# Designing a minibinder against a Thiothrix DUF5082 protein

An arginine stands out in this binding site, a positive charge beside a stretch of leucines, methionines and valines. It belongs to the target, a DUF5082 domain-containing protein from Thiothrix, of which this sequence may be one domain.

Target: MNEKLQQLLHALAAERDEFRAGMHLLGMEAREEWEKAETQWDKLQTRMRDAGYKLQLETRDEIHDLGEGVDKLQHRLSDKMTDLRTEVVEELHELGEELADLYQKIRARFK

Starting minibinder, 74 residues: SNMEYLITLFILDALLKAAEKDKENKEIYIKLFIEVKKMYEKGESLEKIIEKLEEADKEHGKDFSKPIIEAALN

The predicted pose of the binder on its target:
């Protein structure tokens, strides 16, 4: 699960670098698609950053009382982390596939 | 980078899951969870977070870091 998402994100970053290197050769219509792809890239980056922010918010109350012991802390954290990870993986996968579609449209214009 | 934040999130999840599977070392995993979370909040790099996991290997004489990193990446 994480492996598939990481492969997608790495491939998207590499494809973005290729388009950035060649973007001065793009026609007007391809540049419009590029702008849509860059907007989607920004959404993807923002979601990755917000995952960290949500982690901080959802776990701070659970950690503030260390006197209750490791077992109790682990139980409260485990459920929150499972939900957070599942939500993040699903959302990033969806955003990443949308970006991949945009890159395919750009690439098709050069064939 | 945002990819490092995402990988750190997966490391934190992997530490909690390891605490469930390896109850003998549960306290070590939870203390690492707290330490890694603090490093993440301070903006420490993924490289430094991995070094923290590797320090735990040396401190406790067990290979904690590799299974955690593999779980986070897979």

All structures and outcomes here are computed from models of the interface, not measured. Each variant is built on and compared with the best design so far, called the reference. Mutated residues are always the binder's, and the residues they touch are the target's.

## I30P

Q: Binder Ile30, in helix 2, rests against target Val70 and Gln74. What does proline do here?

A: It is predicted to destabilize the complex. Pro30 touches target Leu66 instead, and binder Lys26 and Glu27 lose target Val70. Proline lacks a backbone amide hydrogen and probably disturbs the helix.

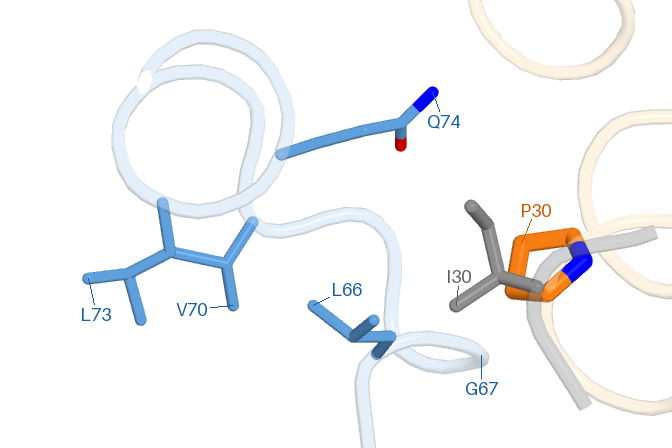
I30P, with the old side chain gray, the new one orange, and target residues including Leu66, Val70 and Gln74 blue. These views use one predicted model apiece and draw its polar contacts as dashes; a bond that most other predictions lack is treated as absent in the text.

## M3F, I30S and N74Y

Q: Met3 touches target Leu9, Ile30 meets Val70 and Gln74, and the terminal Asn74 makes backbone hydrogen bonds with target Asn2 and Glu3. What if all three change?

A: The variant scores below the reference. Its placement is uncertain, leaving the cause unclear.

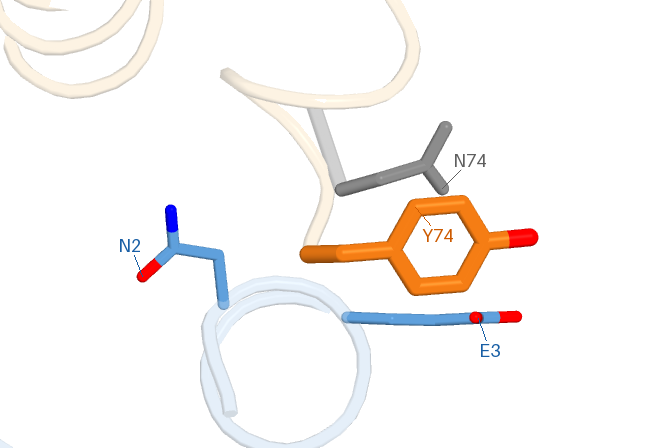
N74Y with target Asn2 and Glu3.

## L9I and F10Y

Q: In helix 1, binder Leu9 sits among target Leu55, Met81, Leu84 and Val88, while Phe10 meets target Asn2, Arg85 and Val89. How do close chemical relatives fare?

A: They bring a predicted loss. Ile9 trades that hydrophobic cluster for Ala51, and Tyr10 shifts toward target Gln6 and hydrogen-bonds to Asn2. Reduced nonpolar packing may explain it.

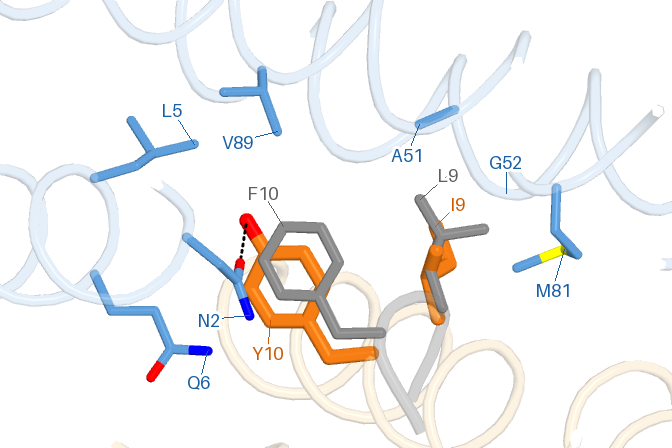
L9I and F10Y with target Asn2, Gln6, Ala51 and Met81.

## N2D, L9K and L73E

Q: Binder Asn2 hydrogen-bonds to target Gln45, Leu9 occupies the hydrophobic cluster, and Leu73 grazes the target's N-terminus. What happens when each becomes charged?

A: The predicted loss is large, and no reliable pose emerges. Burying lysine in the cluster is a plausible cost, though it is not tested alone.

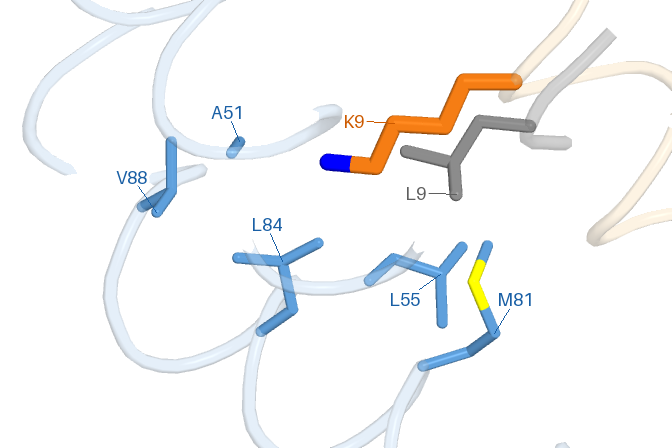
L9K with target Leu55, Met81, Leu84 and Val88.

## L12Y

Q: Leu12, in helix 1, leans on target Leu55. How does tyrosine compare?

A: The modelled interaction gets weaker. Tyr12 adds contact with Met81 and a hydrogen bond to Gln56, but binder Phe10, Lys17 and Phe33 lose contacts. The bulky ring may nudge the surfaces out of alignment.

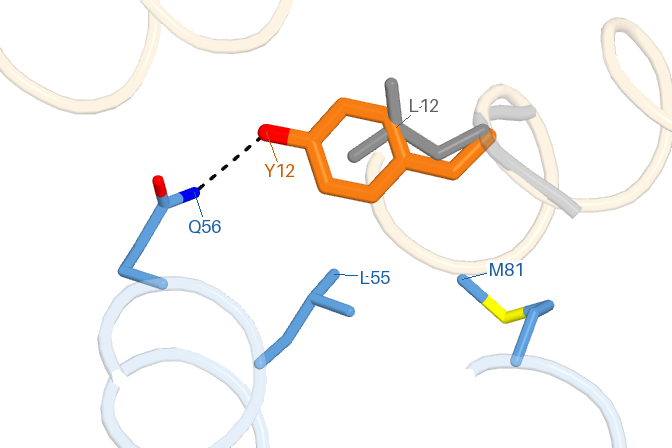
L12Y with target Leu55, Gln56 and Met81.

## L12Y, E20N and I30Y

Q: Leu12 touches target Leu55, Glu20 hydrogen-bonds to Gln74 and Ser78, and Ile30 meets Val70 and Gln74. What do two tyrosines and an asparagine bring?

A: The calculation strongly disfavors them and cannot place the binder with confidence. The other mutations may compound the cost of Tyr12.

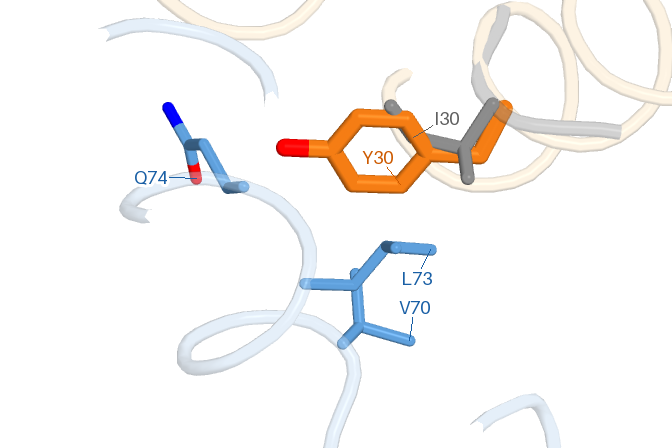
I30Y with target Val70, Leu73 and Gln74.

## L6S, F10Y and K26P

Q: Leu6 lies against target Met48 and Leu92, Phe10 reaches Val89, and Lys26 forms a salt bridge with Asp71. How does this trio of mutations fare?

A: It scores far below the reference, without a dependable pose. Serine offers little hydrophobic surface and proline cannot pair with aspartate, so several causes are possible.

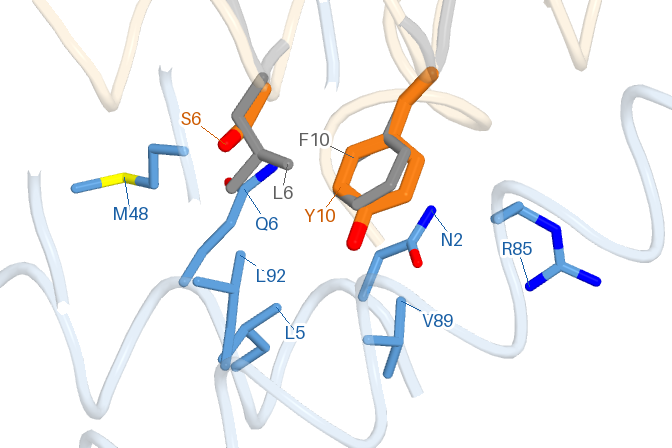
L6S and F10Y, overlaid on the reference pose, with target Met48, Val89 and Leu92.

## L6Q, I30L and Y40E

Q: Leu6 contacts target Met48 and Leu92, Ile30 meets Val70 and Gln74, and Tyr40 covers Gly52 and Leu55. What follows from replacing them?

A: A large predicted loss follows, with the binding geometry unresolved. Glutamine and glutamate may be too polar for these surfaces.

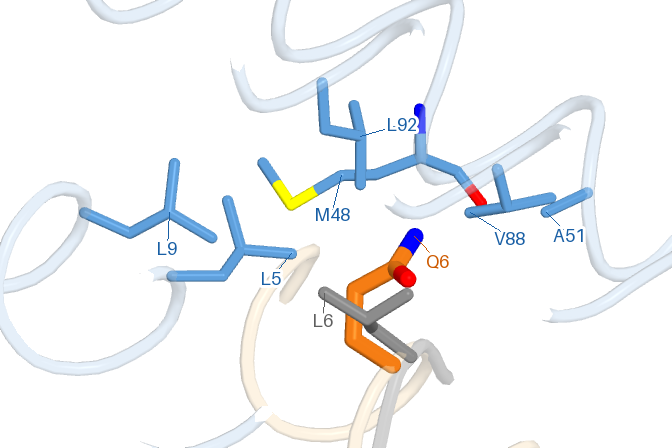
L6Q, overlaid on the reference pose, with target Leu9, Met48 and Leu92.

## L9F and Y40F

Q: Binder Leu9 sits in the cluster around target Met81, and Tyr40 lies over Gly52 and Leu55. What if both become phenylalanine?

A: The pair is predicted to stabilize the complex, and this variant becomes the reference. Phe9 keeps leucine's partners and adds Ala51 and Arg85, while Phe40 retains Gly52. Fuller packing in the cluster could be why, although neither mutation is isolated.

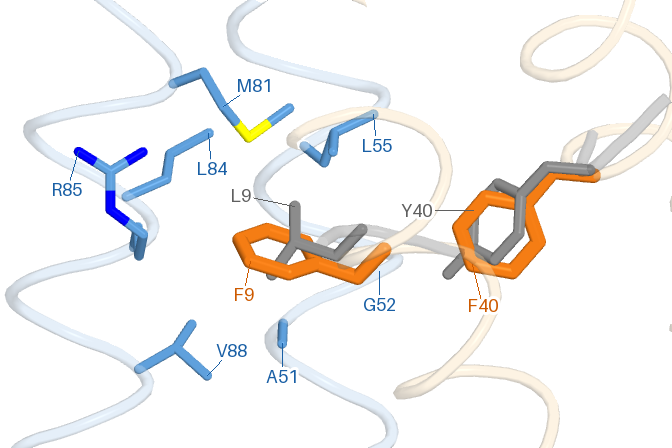
L9F and Y40F with target Ala51, Gly52, Leu55, Met81 and Arg85.

## E20R and K37S

Q: Glu20 hydrogen-bonds to target Ser78, and Lys37, in helix 2, stretches across Leu55, Gln56, Thr59 and Ile63. What comes of reversing one charge and removing the other?

A: The modelled interaction gets much weaker, and the pose is doubtful. Serine is probably too short to span that surface, and arginine may upset the Ser78 bond.

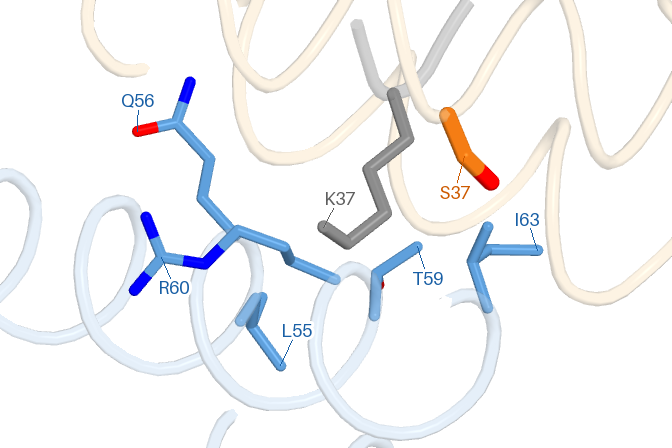
K37S with target Leu55, Gln56, Thr59 and Ile63.

## F9Y, K17E and K37L

Q: Phe9 fills the cluster, Lys17 sits near the like-charged target Arg85, and Lys37 spans Leu55 to Ile63. How does changing all three turn out?

A: The variant is strongly disfavored by the calculation. Tyr9 hydrogen-bonds to the backbone of Met81 and Arg85 but loses Ala51 and Val88. Glu17 finds no lasting partner, and Leu37 touches Gln56. The new bonds may not repay the cost of burying a hydroxyl.

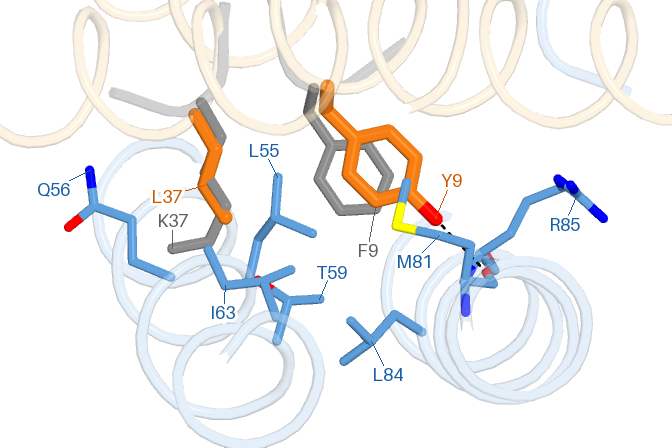
F9Y and K37L with target Gln56, Met81 and Arg85.

## K37L

Q: Lys37 still lies along target Leu55, Gln56, Thr59 and Ile63. What does leucine do alone?

A: It gives a predicted gain and is carried forward. Leu37 meets Gln56 and Ile63, and binder Ile34 also reaches Ile63. Leucine probably supplies packing without a charge to desolvate. The previous loss therefore seems to involve F9Y, K17E or both.

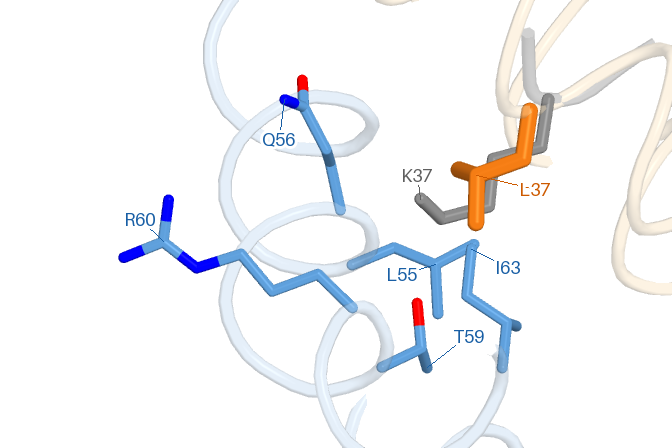
K37L with target Gln56, Thr59 and Ile63.

## N2E, F10L and F33V

Q: Binder Asn2 meets target Gln45, Met48 and Arg49, Phe10 touches Met1 and Val89, and Phe33 rests on Leu77. What about an acid and two smaller side chains?

A: This variant scores below the reference. Glu2 forms a salt bridge with Arg49, but Leu10 shifts to target Asn2, Val33 hardly reaches Leu77, and binder Leu6 loses Met48 and Leu92. Lost packing seems to outweigh the charge pair.

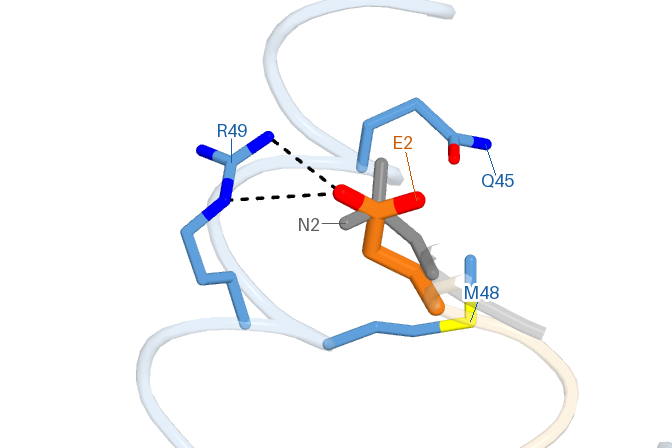
N2E with target Gln45, Met48 and Arg49.

## N2D

Q: Binder Asn2 hydrogen-bonds to target Gln45, beside Arg49. How does aspartate compare?

A: The prediction is essentially unchanged, and the reference stays. Asp2 exchanges the hydrogen bond for a salt bridge with Arg49, apparently an even trade.

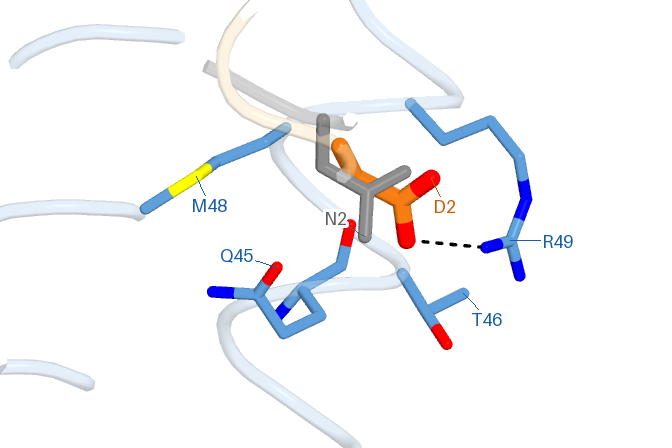
N2D with target Gln45, Met48 and Arg49.

## L12G, E27K and I69L

Q: Leu12 touches target Leu55, Glu27 touches Val70, and Ile69, in helix 4, has no consistent target partner. What is the combined effect?

A: The modelled interaction gets stronger, and all three mutations join the reference. Gly12 and Lys27 only brush the target, and Leu69 still lacks a partner. However, binder Phe33, Leu37 and Phe40 gain target Thr59, Leu55 and Gln56, respectively. Glycine usually costs helix stability, but here it may let helix 2 settle closer. The credit belongs to the set.

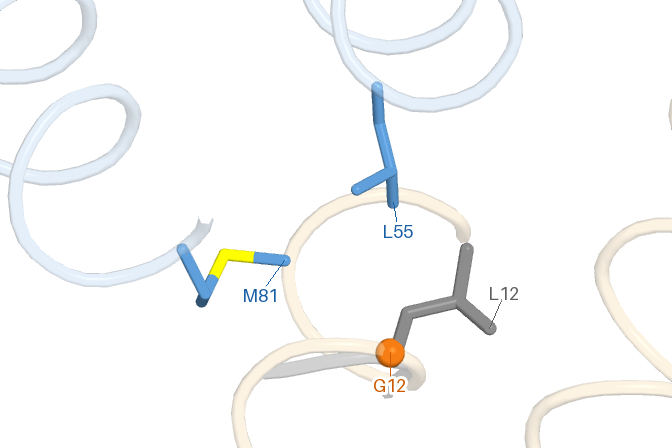
L12G with target Leu55 and Met81.

## D13E

Q: Asp13, in helix 1, touches target Met81 and forms a salt bridge with Arg85. Does a longer acid matter?

A: The variant scores about level with the reference and is not kept. Glu13 makes the same contacts, suggesting that the flexible arginine accommodates either length.

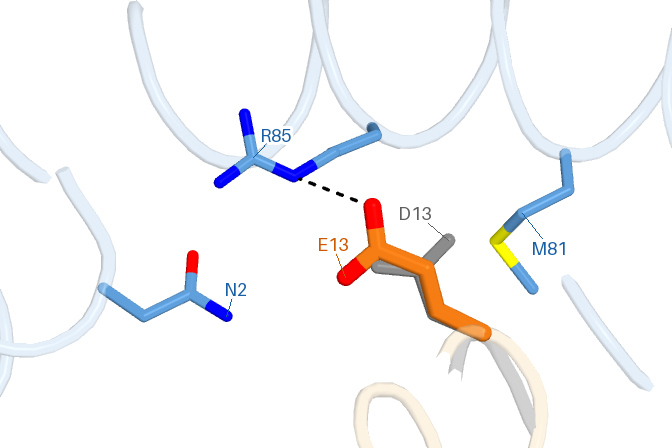
D13E with target Met81 and Arg85.

## G12V and I34M

Q: Gly12 skims target Met81, and Ile34 rests on Ile63. What happens with valine and methionine?

A: They are predicted to destabilize the complex greatly. Val12 touches Leu55 and Met34 adds target Leu66 and Leu73, while binder Phe9 loses Ala51 and Ile30 loses Leu73. Crowding is possible, but the contacts do not explain so large a loss.

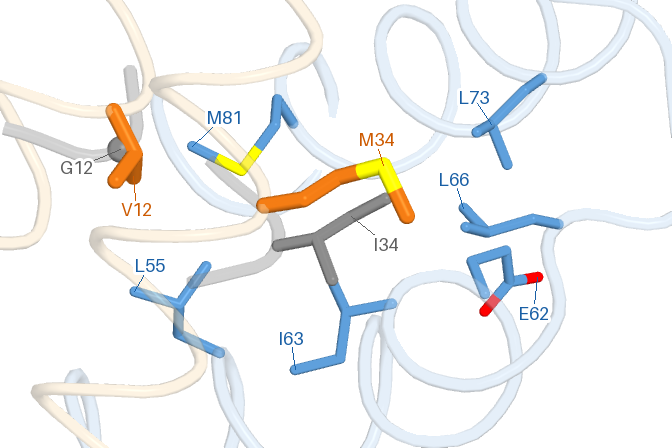
G12V and I34M with target Leu55, Ile63, Leu66 and Leu73.

## Y5F and F9I

Q: Tyr5 leans on target Arg49, and Phe9 fills the hydrophobic cluster. How do phenylalanine and isoleucine fare in their places?

A: The calculation finds little difference, so the reference stands. Ile9 gives up Met81 and Val88, while Phe5 adds Gly52. These shifts may offset each other.

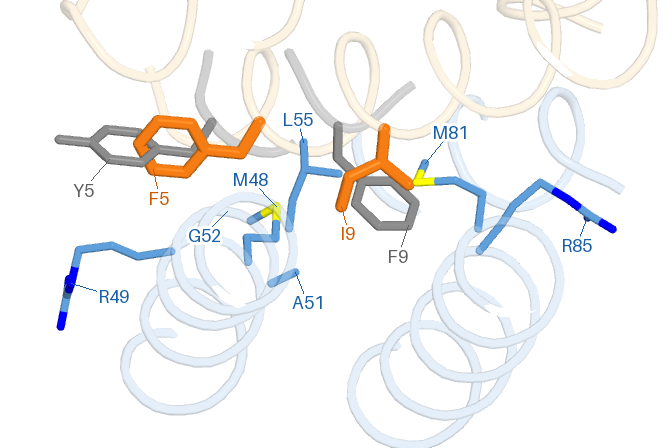
Y5F and F9I with target Arg49, Gly52, Leu55 and Met81.

## F10L and E20L

Q: Phe10 contacts target Met1 and Val89, and Glu20 hydrogen-bonds to Ser78. What if both become leucine?

A: The result is a large predicted loss, with no trustworthy pose. The missing ring, the missing hydrogen-bond acceptor or both could be responsible.

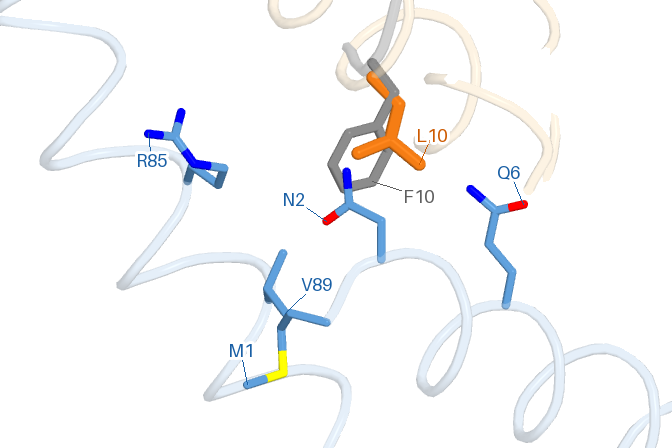
F10L with target Met1, Arg85 and Val89.

## The final design

The best design carries L9F, L12G, E27K, K37L, Y40F and I69L. It scores far above the start, and its interface is confidently predicted.

Final sequence: SNMEYLITFFIGDALLKAAEKDKENKKIYIKLFIEVLKMFEKGESLEKIIEKLEEADKEHGKDFSKPILEAALN

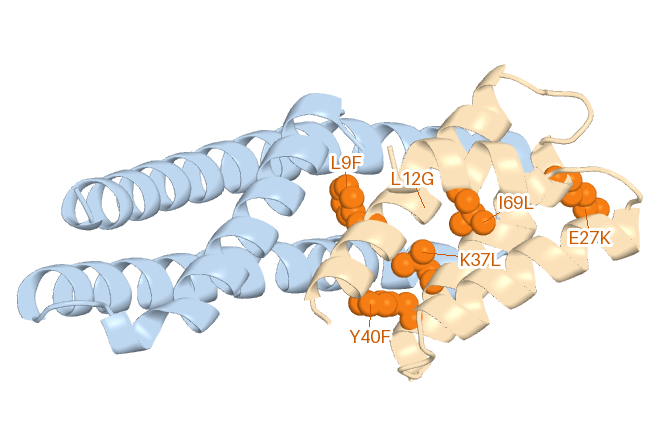
The final complex, with the target pale blue, the binder pale orange and the mutated side chains as orange spheres.

## What this target wants

Along binder helix 1, the predictions favor nonpolar side chains: Leu6 against target Met48 and Leu92, Phe9 in the cluster around Leu55 and Met81, and Phe10 against Met1 and Val89. Isoleucine also serves at position 9 when paired with Y5F. An acid of either length at position 13 pairs with target Arg85, while binder Glu20 and Lys26 make polar links to Ser78 and Asp71.

On helix 2, the predictions prefer leucine to lysine at position 37, near target Ile63, within a hydrophobic face that includes binder Ile30, Phe33, Ile34 and Phe40. Keeping position 12 small may help that face pack.

The calculation disfavors tyrosine at binder position 12 and proline at 30. Variants with polar groups at 6 or 9, or with Phe10 or Glu20 replaced, also score lower, though that evidence comes only from combined mutations. A new hydrogen bond or salt bridge is not expected to help much if it costs hydrophobic packing.